Engineer: The target is [Ribosomal protein bS18]-alanine N-acetyltransferase, from Eubacteriales.

Target sequence: MILIAPVNQEDIAAICEMERRFFSPPYSQSALEHEKTHPDAVFLAAREEERLVGYVLLRCLGDEGELHRIAVLPEWRGRGIALGLLANGIDLCARRGAGTIWLEVREGNAPARALYSRFGFTQEGLRKRYYEDPQEDAVIMAYRAPRGKEETPC

Starting minibinder: MRTVRLYFFLIDGGGRPRPLEAELRLEGENPEEAFEEFRQEVFERLAEGLDEEEREKFRKQLRKYFEQMKEELLEYLRNQ

The predicted pose of the binder on its target:
Amino acid sequence: MILIAPVNQEDIAAICEMERRFFSPPYSQSALEHEKTHPDAVFLAAREEERLVGYVLLRCLGDEGELHRIAVLPEWRGRGIALGLLANGIDLCARRGAGTIWLEVREGNAPARALYSRFGFTQEGLRKRYYEDPQEDAVIMAYRAPRGKEETPC
Amino acid sequence: MRTVRLYFFLIDGGGRPRPLEAELRLEGENPEEAFEEFRQEVFERLAEGLDEEEREKFRKQLRKYFEQMKEELLEYLRNQ
């Protein structure tokens, strides 16, 4: 069973390790600890028993939000964990008024782009030479959360 | 008076999603009791319909999660 819940302090070391493994540059431990308490942040962890297997970080900025990170351990992929992290993170941003979620992704990151498209993100643009190490274009994608559809009919 | 709303999402053994939004309320005098009641509420609502083996696994997992979060949540609420 996979529990998705707010990141706690004991998750930070495991998140740091995943950051170093999957991202360049990785977020530092102090940056991740800051996100854990930031009022505009949505920072969720996915756990199987006591093992951290994934996380998502968003920022809610008025009527828009930004997806900053999503990662799932390779051995846990294909089980709906990344989609669950996205769904819950985006729903929390939407409840705070952020009806549109934006992201940037490396053009060559086919797995991430496929995940975002499957979730319902659409390509909105391209930024030339946006990334470094190596230099690479960014694909800009957006998701629009349905508004007012969660009204109780009865 | 002082509250925090937490969101949980359980993917059960069959891959089915179980969302929960729950609110922890501190009423000044008994923060430990309020926390224990909250933990029990989260368990019962998320564990509904799980078989006995899954319930026991989830009980242990959730207890461990809340052990790690308890002091942080109570400190946050005291500083509201």
């Amino acid at each position: 069973m996979i529990l998705i819940a707010p990141v706690n302090q004991e998750d930070i070391a495991a998140i740091c390790e995943m950051e170093r493994r999957f991202f360049s540059p990785p977020y530092s431990q102090s940056a991740l600890e800051h996100e854990k308490t930031h009022p505009d942040a949505v920072f969720l962890a996915a756990r199987e028993e006591e093992r951290l297997v994934g996380y998502v970080l968003l920022r809610c900025l008025g009527d828009e939000g930004e997806l900053h990170r999503i990662a799932v351990l390779p051995e846990w992929r294909g089980r709906g964990i990344a989609l669950g992290l996205l769904a819950n993170g985006i729903d929390l941003c939407a409840r705070r008024g952020a009806g549109t979620i934006w992201l940037e992704v490396r053009e060559g990151n086919a797995p991430a782009r496929a995940l975002y498209s499957r979730f319902g993100f659409t390509q909105e643009g391209l930024r030339k030479r946006y990334y470094e190490d190596p230099q690479e274009d960014a694909v800009i994608m957006a998701y629009r959360a349905p508004r007012g559809k969660e009204e109780t009919p009865c | 008076m002082r509250t925090v709303r937490l969101y949980f999402f359980l993917i059960d053994g069959g891959g089915r999603p179980r969302p929960l939004e729950a609110e922890l309320r501190l009423e000044g005098e008994n923060p430990e009791e309020a926390f224990e009641e909250f933990r029990q509420e989260v368990f019962e609502r998320l564990a509904e319909g799980l078989d006995e083996e899954e319930r026991e696994k989830f009980r242990k997992q959730l207890r461990k999660y809340f052990e790690q979060m308890k002091e942080e949540l109570l400190e946050y609420l005291r500083n509201q």

Analyst: All structures and binding effects here come from computation, not measurement.

Engineer: What does Q61M+Y65P+Q68S do in the binder's second helix?

Analyst: Gln61 hydrogen-bonds to the target's backbone at Arg47 and Glu49, Tyr65 rests on its Ala5 and Arg47, and Gln68 bonds to its Asn8. Predicted affinity falls sharply, with no reliable pose. Proline probably disrupts the helix, though its effect isn't isolated. The starting design remains our reference, the best so far.

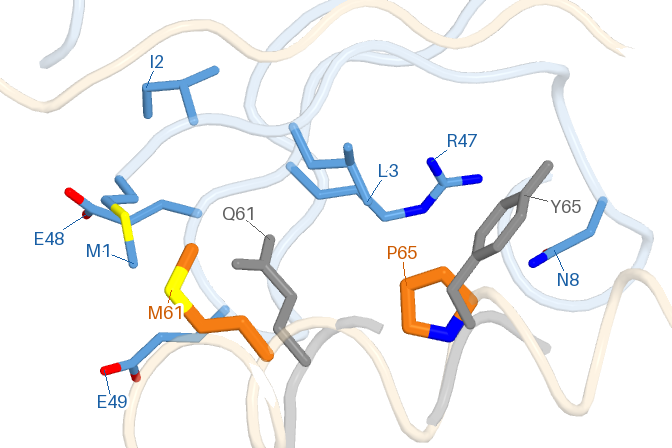
Q61M+Y65P overlaid on the reference pose near target Leu3, Asn8 and Arg47, with old side chains gray, new ones orange and target residues blue. The close-ups each come from a single predicted structure, whose polar contacts are dashed; some don't hold up in repeat predictions, and the text doesn't count them.

Engineer: And L10K+L62G?

Analyst: Leu10, on the binder's first strand, lies against target Met1 and Leu3, and helical Leu62 grazes that same leucine. There is a large fall in predicted affinity. The pose is uncertain, but adding charge and removing a side chain could both spoil this hydrophobic patch.

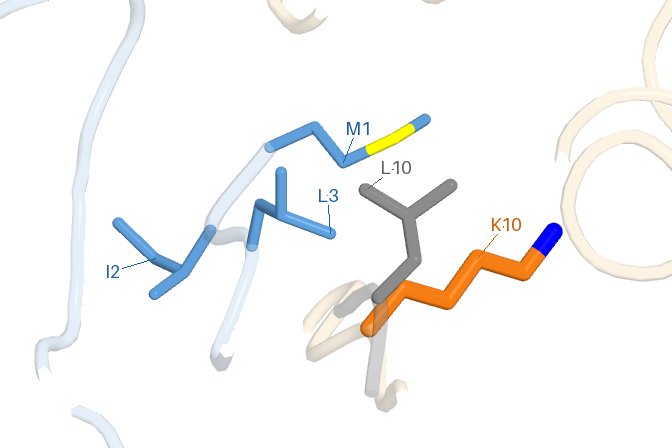
L10K beside target Met1, Ile2 and Leu3.

Engineer: How about F9Y+Y65L+Q68M?

Analyst: Binder Phe9 pairs backbones with target Ile4 and touches its Asn88, while Tyr65 and Gln68 hydrogen-bond to the target's Pro6 backbone and Asn8. Predicted affinity falls, and no clear pose emerges. Leucine and methionine cannot reproduce those side-chain bonds, which may contribute.

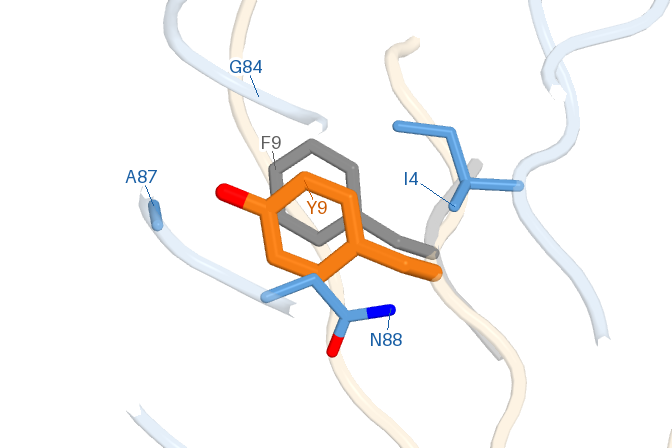
F9Y near target Ile4, Gly84 and Asn88.

Engineer: What happens with Y7R+F9N+E54M?

Analyst: Besides Phe9, this replaces binder Tyr7, against target Leu92, and Glu54, against target Met1. Predicted affinity holds about level, so the reference stays. Arg7 forms a salt bridge with target Asp91 but nears its positive Arg95. Arg7 and Asn9 both bond to target Asn88, while the backbone pairing and Met1 contact survive. Polar gains may offset lost packing on target Ile4.

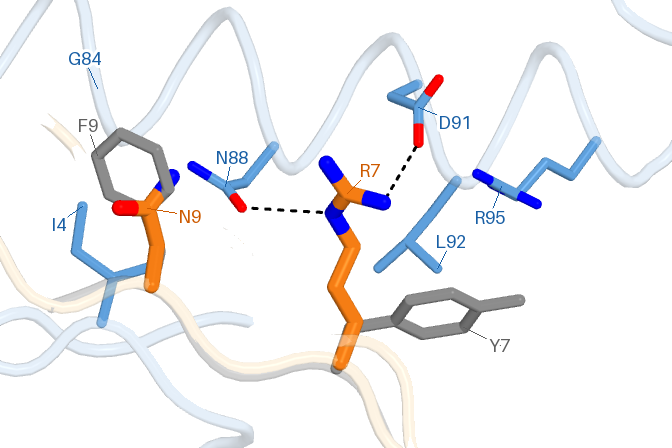
Y7R+F9N with target Ile4, Asn88, Asp91 and Arg95.

Engineer: What about L10G+L50V?

Analyst: Binder Leu10 and the loop's Leu50 both touch target Met1. This design's predicted affinity falls, leaving its placement unclear. Glycine plausibly costs packing and loosens the strand.

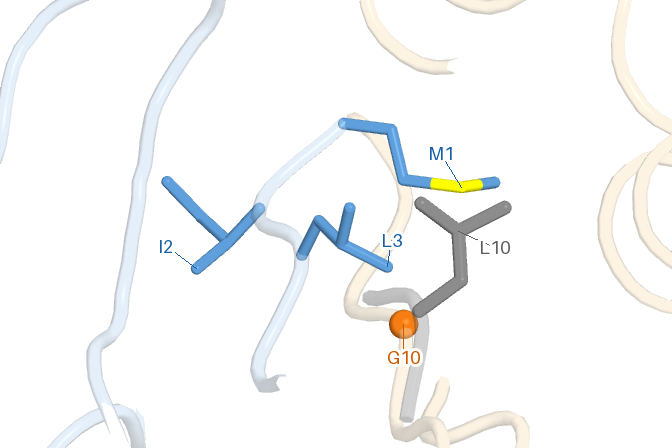
L10G next to target Met1, Ile2 and Leu3.

Engineer: And F58E+Q61Y+E72R, along the binder's helix?

Analyst: Phe58 covers target Met1, Gln61 meets target Glu49, and Glu72 forms a salt bridge with target Lys36. Predicted affinity falls steeply. Without a dependable pose, I can only infer that arginine repels the lysine and glutamate suits methionine poorly.

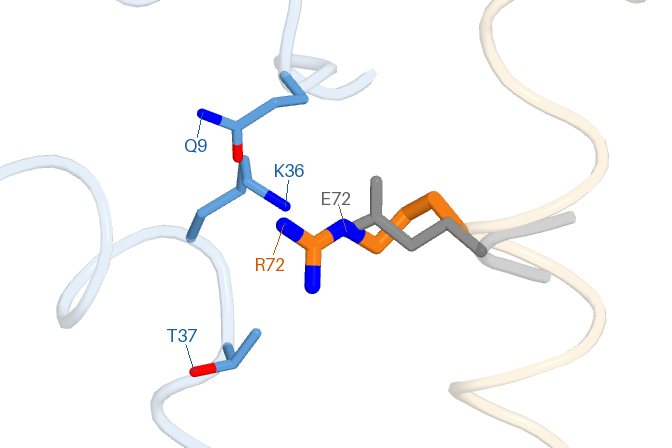
E72R overlaid on the reference pose near target Gln9, Lys36 and Thr37.

Engineer: How does F9K+I11L+E21K fare?

Analyst: Binder Phe9 and Ile11 pair with the target's strand at Ile4 and Ile2, and binder Glu21 forms a salt bridge with target Arg95. The fall in predicted affinity is large, with no settled pose. Lys21 would face a like charge, and the strand replacements may disturb packing.

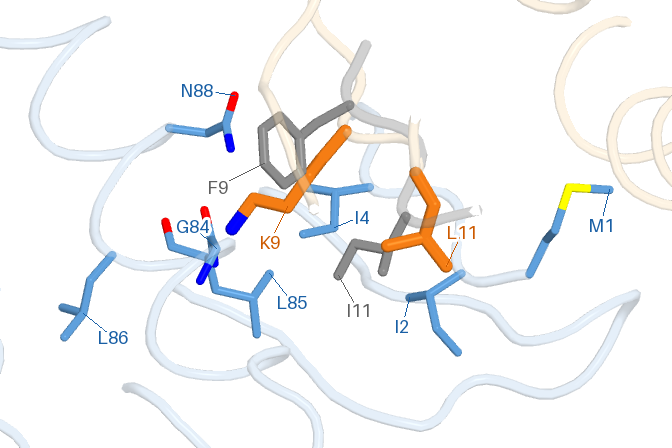
F9K+I11L overlaid on the reference pose beside target Ile2, Ile4 and Asn88.

Engineer: What comes of E21Q+F58Y+Q68T?

Analyst: The original residues contact target Arg95, Met1 and Asn8, respectively. Predicted affinity falls. New contacts are uncertain, but glutamine gives up the salt bridge, and branched threonine tends to suit helices poorly.

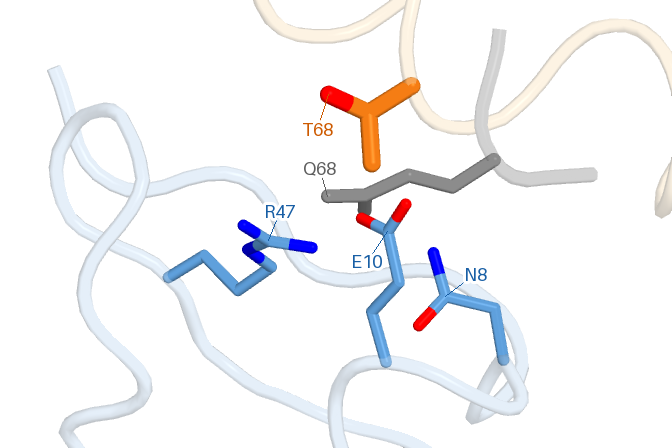
Q68T near target Asn8, Glu10 and Arg47.

Engineer: And Y7F+F8W+I11V, on the binder's first strand?

Analyst: Tyr7 meets target Leu92, Phe8 sits on target Ala5, and Ile11 nestles against target Ile2 and Ile81. Here predicted affinity falls, and the binder has no convincing placement. The replacements are chemically conservative, so side-chain size may matter.

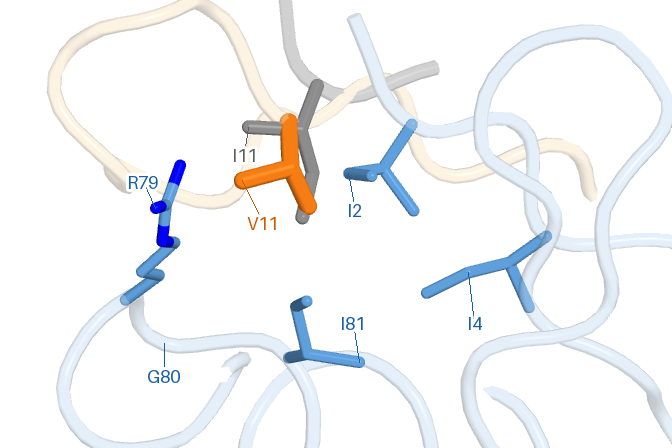
I11V among target Ile2, Ile4 and Ile81.

Engineer: What does D12E+Y65W give?

Analyst: Binder Asp12 only brushes target Met1, whereas Tyr65 lies against target Ala5 and Arg47. The pair brings a fall in predicted affinity. Tryptophan may fit tyrosine's site poorly, though there is no trustworthy pose to show it.

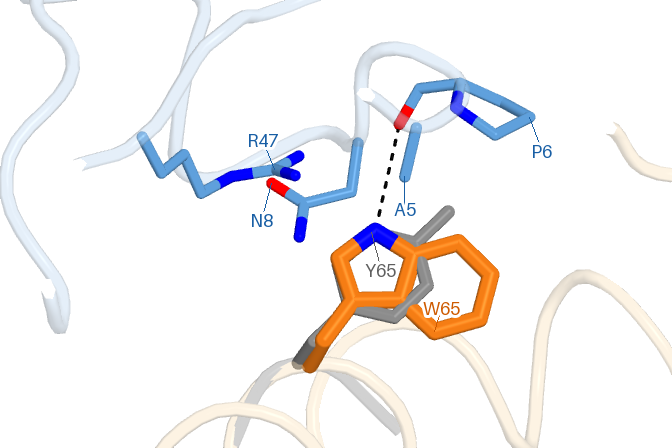
Y65W beside target Ala5, Pro6, Asn8 and Arg47.

Engineer: How about D51P+E71R?

Analyst: Neither the binder's loop residue Asp51 nor its helical Glu71 steadily contacts the target. Predicted affinity rises, and this design becomes the reference. Arg71 just reaches target Glu10, and packing on target Asn8 shifts from binder Met69 to Tyr65 and Gln68. These contacts explain little. Proline may stiffen the loop, and arginine may better complement the nearby negative charge.

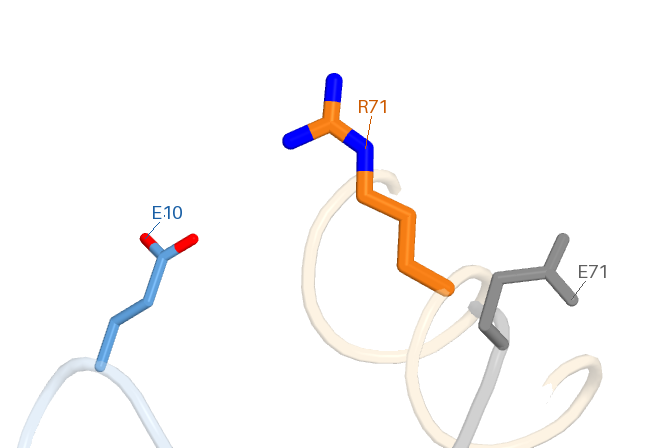
E71R with target Glu10.

Engineer: From there, what about K57R+E72D?

Analyst: On the binder's helix, Lys57 grazes target Glu49, while Glu72 now touches target Asn8 and Gln9 as well as Lys36. Predicted affinity rises, so both replacements carry forward. Asp72 keeps those contacts despite nearing target Glu10, and Arg57 makes only glancing contact. Binder Tyr65 trades target Asn8 for Leu3, and binder Tyr76 gains target Thr37. Perhaps the shorter acid lets the helix settle better.

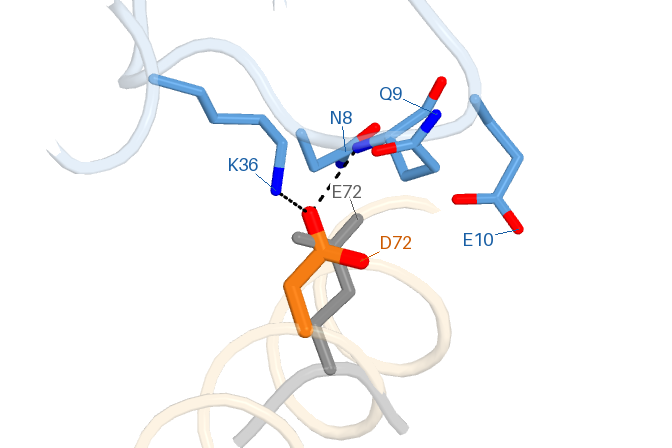
E72D among target Asn8, Gln9, Glu10 and Lys36.

Engineer: And F8Y+F9P?

Analyst: Binder Phe8 covers target Ala5, and Phe9 shares a backbone hydrogen bond with target Ile4. Predicted affinity falls a long way, with the pose unresolved. Proline lacks a backbone amide hydrogen and fits strands badly, so it probably breaks the pairing.

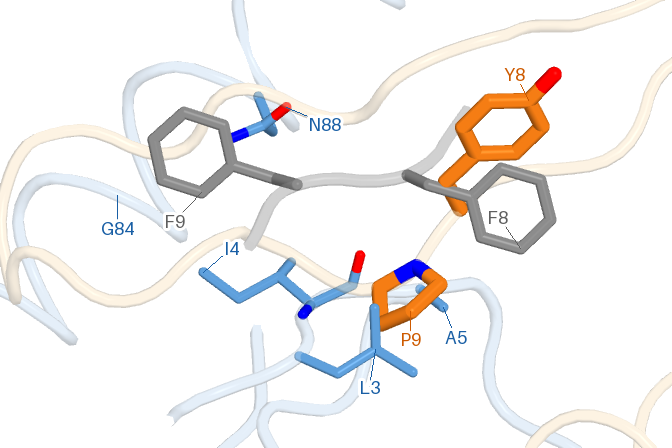
F8Y+F9P overlaid on the reference pose near target Ile4, Ala5 and Asn88.

Engineer: What follows from G13D+P19R+K64R?

Analyst: In the binder, loop residue Gly13 skims target Met1, second-strand Pro19 has no lasting contact, and Lys64 forms a salt bridge with target Glu50. A rise in predicted affinity makes this the reference. Asp13 bonds to the target's Met1 backbone. Arg19 bonds to target Asn88 and forms a salt bridge with its Asp91, although its Arg95 is close. Arg64 retains only packing, and binder Gln68 loses its bond to target Asn8. The new polar contacts likely outweigh these costs.

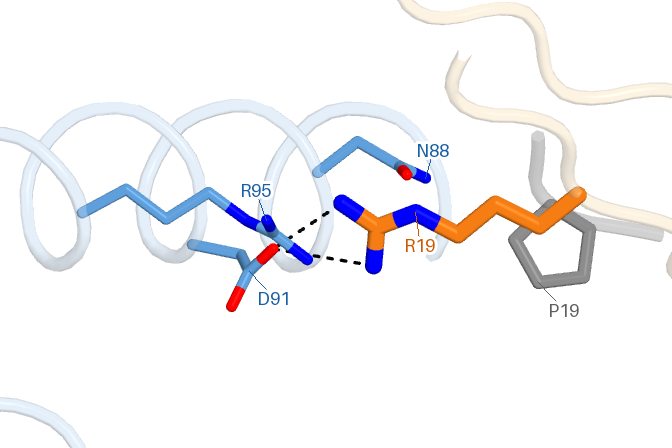
P19R near target Asn88, Asp91 and Arg95.

Engineer: How does I11E+E21K+Q61E compare?

Analyst: Binder Ile11 lies against target Ile2 and Ile81, Glu21 pairs with target Arg95, and Gln61 meets target Glu49. Predicted affinity falls heavily. No pose is dependable, but each charge looks mismatched: an acid among hydrophobic residues, a base beside a base, and an acid beside acids.

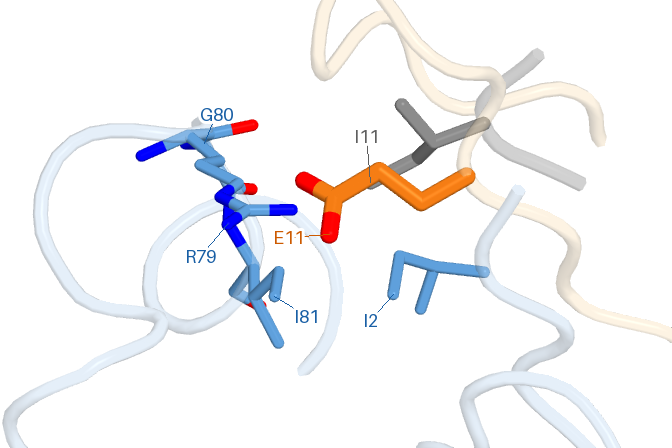
I11E overlaid on the reference pose beside target Ile2 and Ile81.

Engineer: What about F8W+L50E+Q68N?

Analyst: Binder Phe8 rests on target Ala5, Leu50 now only brushes target Met1, and Gln68 touches target Asn8 and Glu10. Predicted affinity falls sharply. Trp8 adds target Leu3 and Asn68 keeps its partners, but binder Glu50 and Glu54 make no steady contact with Met1. Binder Ile11 also trades packing on target Ile2 and Ile81 for Ile4. The bulkier ring or the new charge may be unseating neighboring contacts.

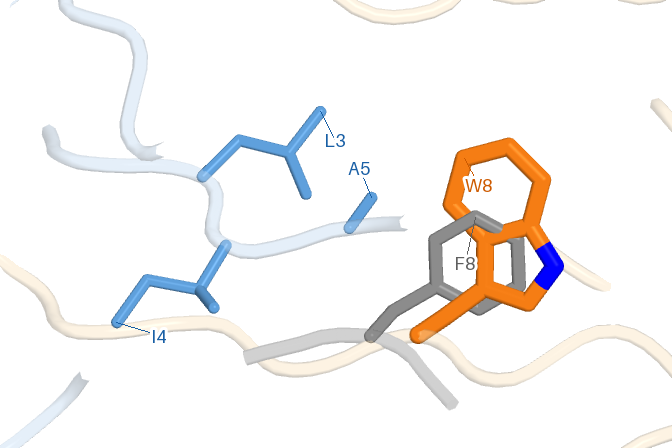
F8W alongside target Leu3, Ile4 and Ala5.

Engineer: And L6Q+P17N+Q61M?

Analyst: On the binder's strands, Leu6 grazes target Pro6 and Pro17 has no steady partner. Helical Gln61 bonds to the target's backbone at Arg47 and Glu49. Predicted affinity rises, giving a new reference. Met61 lies against target Met1, Leu3, Glu48 and Glu49, and Asn17 bonds to target Asn88. Gln6 stays marginal, and binder Ile11 loses target Ile81. Broader packing or the new bond could explain the gain. Q61M also appears in the first design, which suggests its companions, especially Y65P, account for that fall.

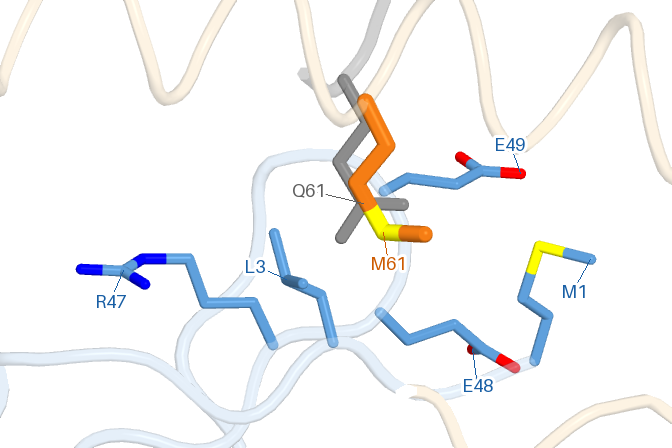
Q61M among target Met1, Leu3, Arg47, Glu48 and Glu49.

Engineer: Which design is best overall?

Analyst: This last one, carrying L6Q+G13D+P17N+P19R+D51P+K57R+Q61M+K64R+E71R+E72D. Its predicted affinity is far above the start's, and its interface is modelled with confidence.

Final sequence: MRTVRQYFFLIDDGGRNRRLEAELRLEGENPEEAFEEFRQEVFERLAEGLPEEERERFRKMLRRYFEQMKRDLLEYLRNQ

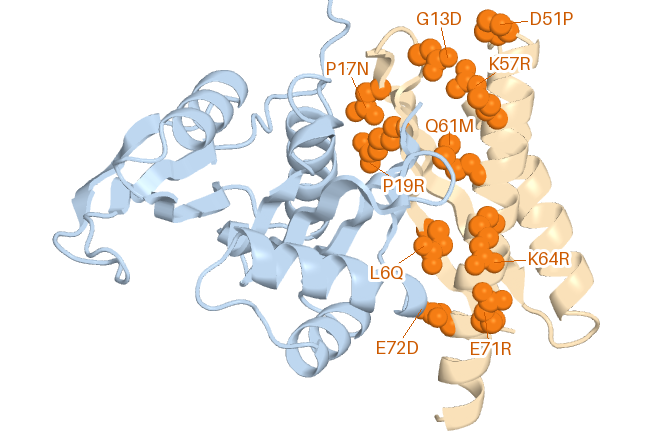
The final complex, with the target pale blue, the binder pale orange and side chains that differ from the start as orange spheres.

Engineer: So what does this target want from a binder?

Analyst: The predictions favor an intact strand whose positions 9 and 11 pair with target Ile4 and Ile2. Around it they favor hydrophobic packing: binder Phe8 and Tyr65 on target Ala5, Ile11 on target Ile2, and Leu10, Phe58 and Met61 around target Met1. Position 9 can be phenylalanine or, at least alongside Y7R+E54M, asparagine.

At the edges, they favor complementary polar groups. Binder Asp13 and Asn17 supply hydrogen bonds, acids at 21 and 72 face target Arg95 and Lys36, and arginines at 19 and 71 face target Asp91 and Glu10.

They disfavor proline within the pairing strand or contact helix, charge or glycine in the hydrophobic patch, larger rings at 8 and 65, and charge reversal at 21 or 72. Because every design combines replacements, each single-position preference remains an inference.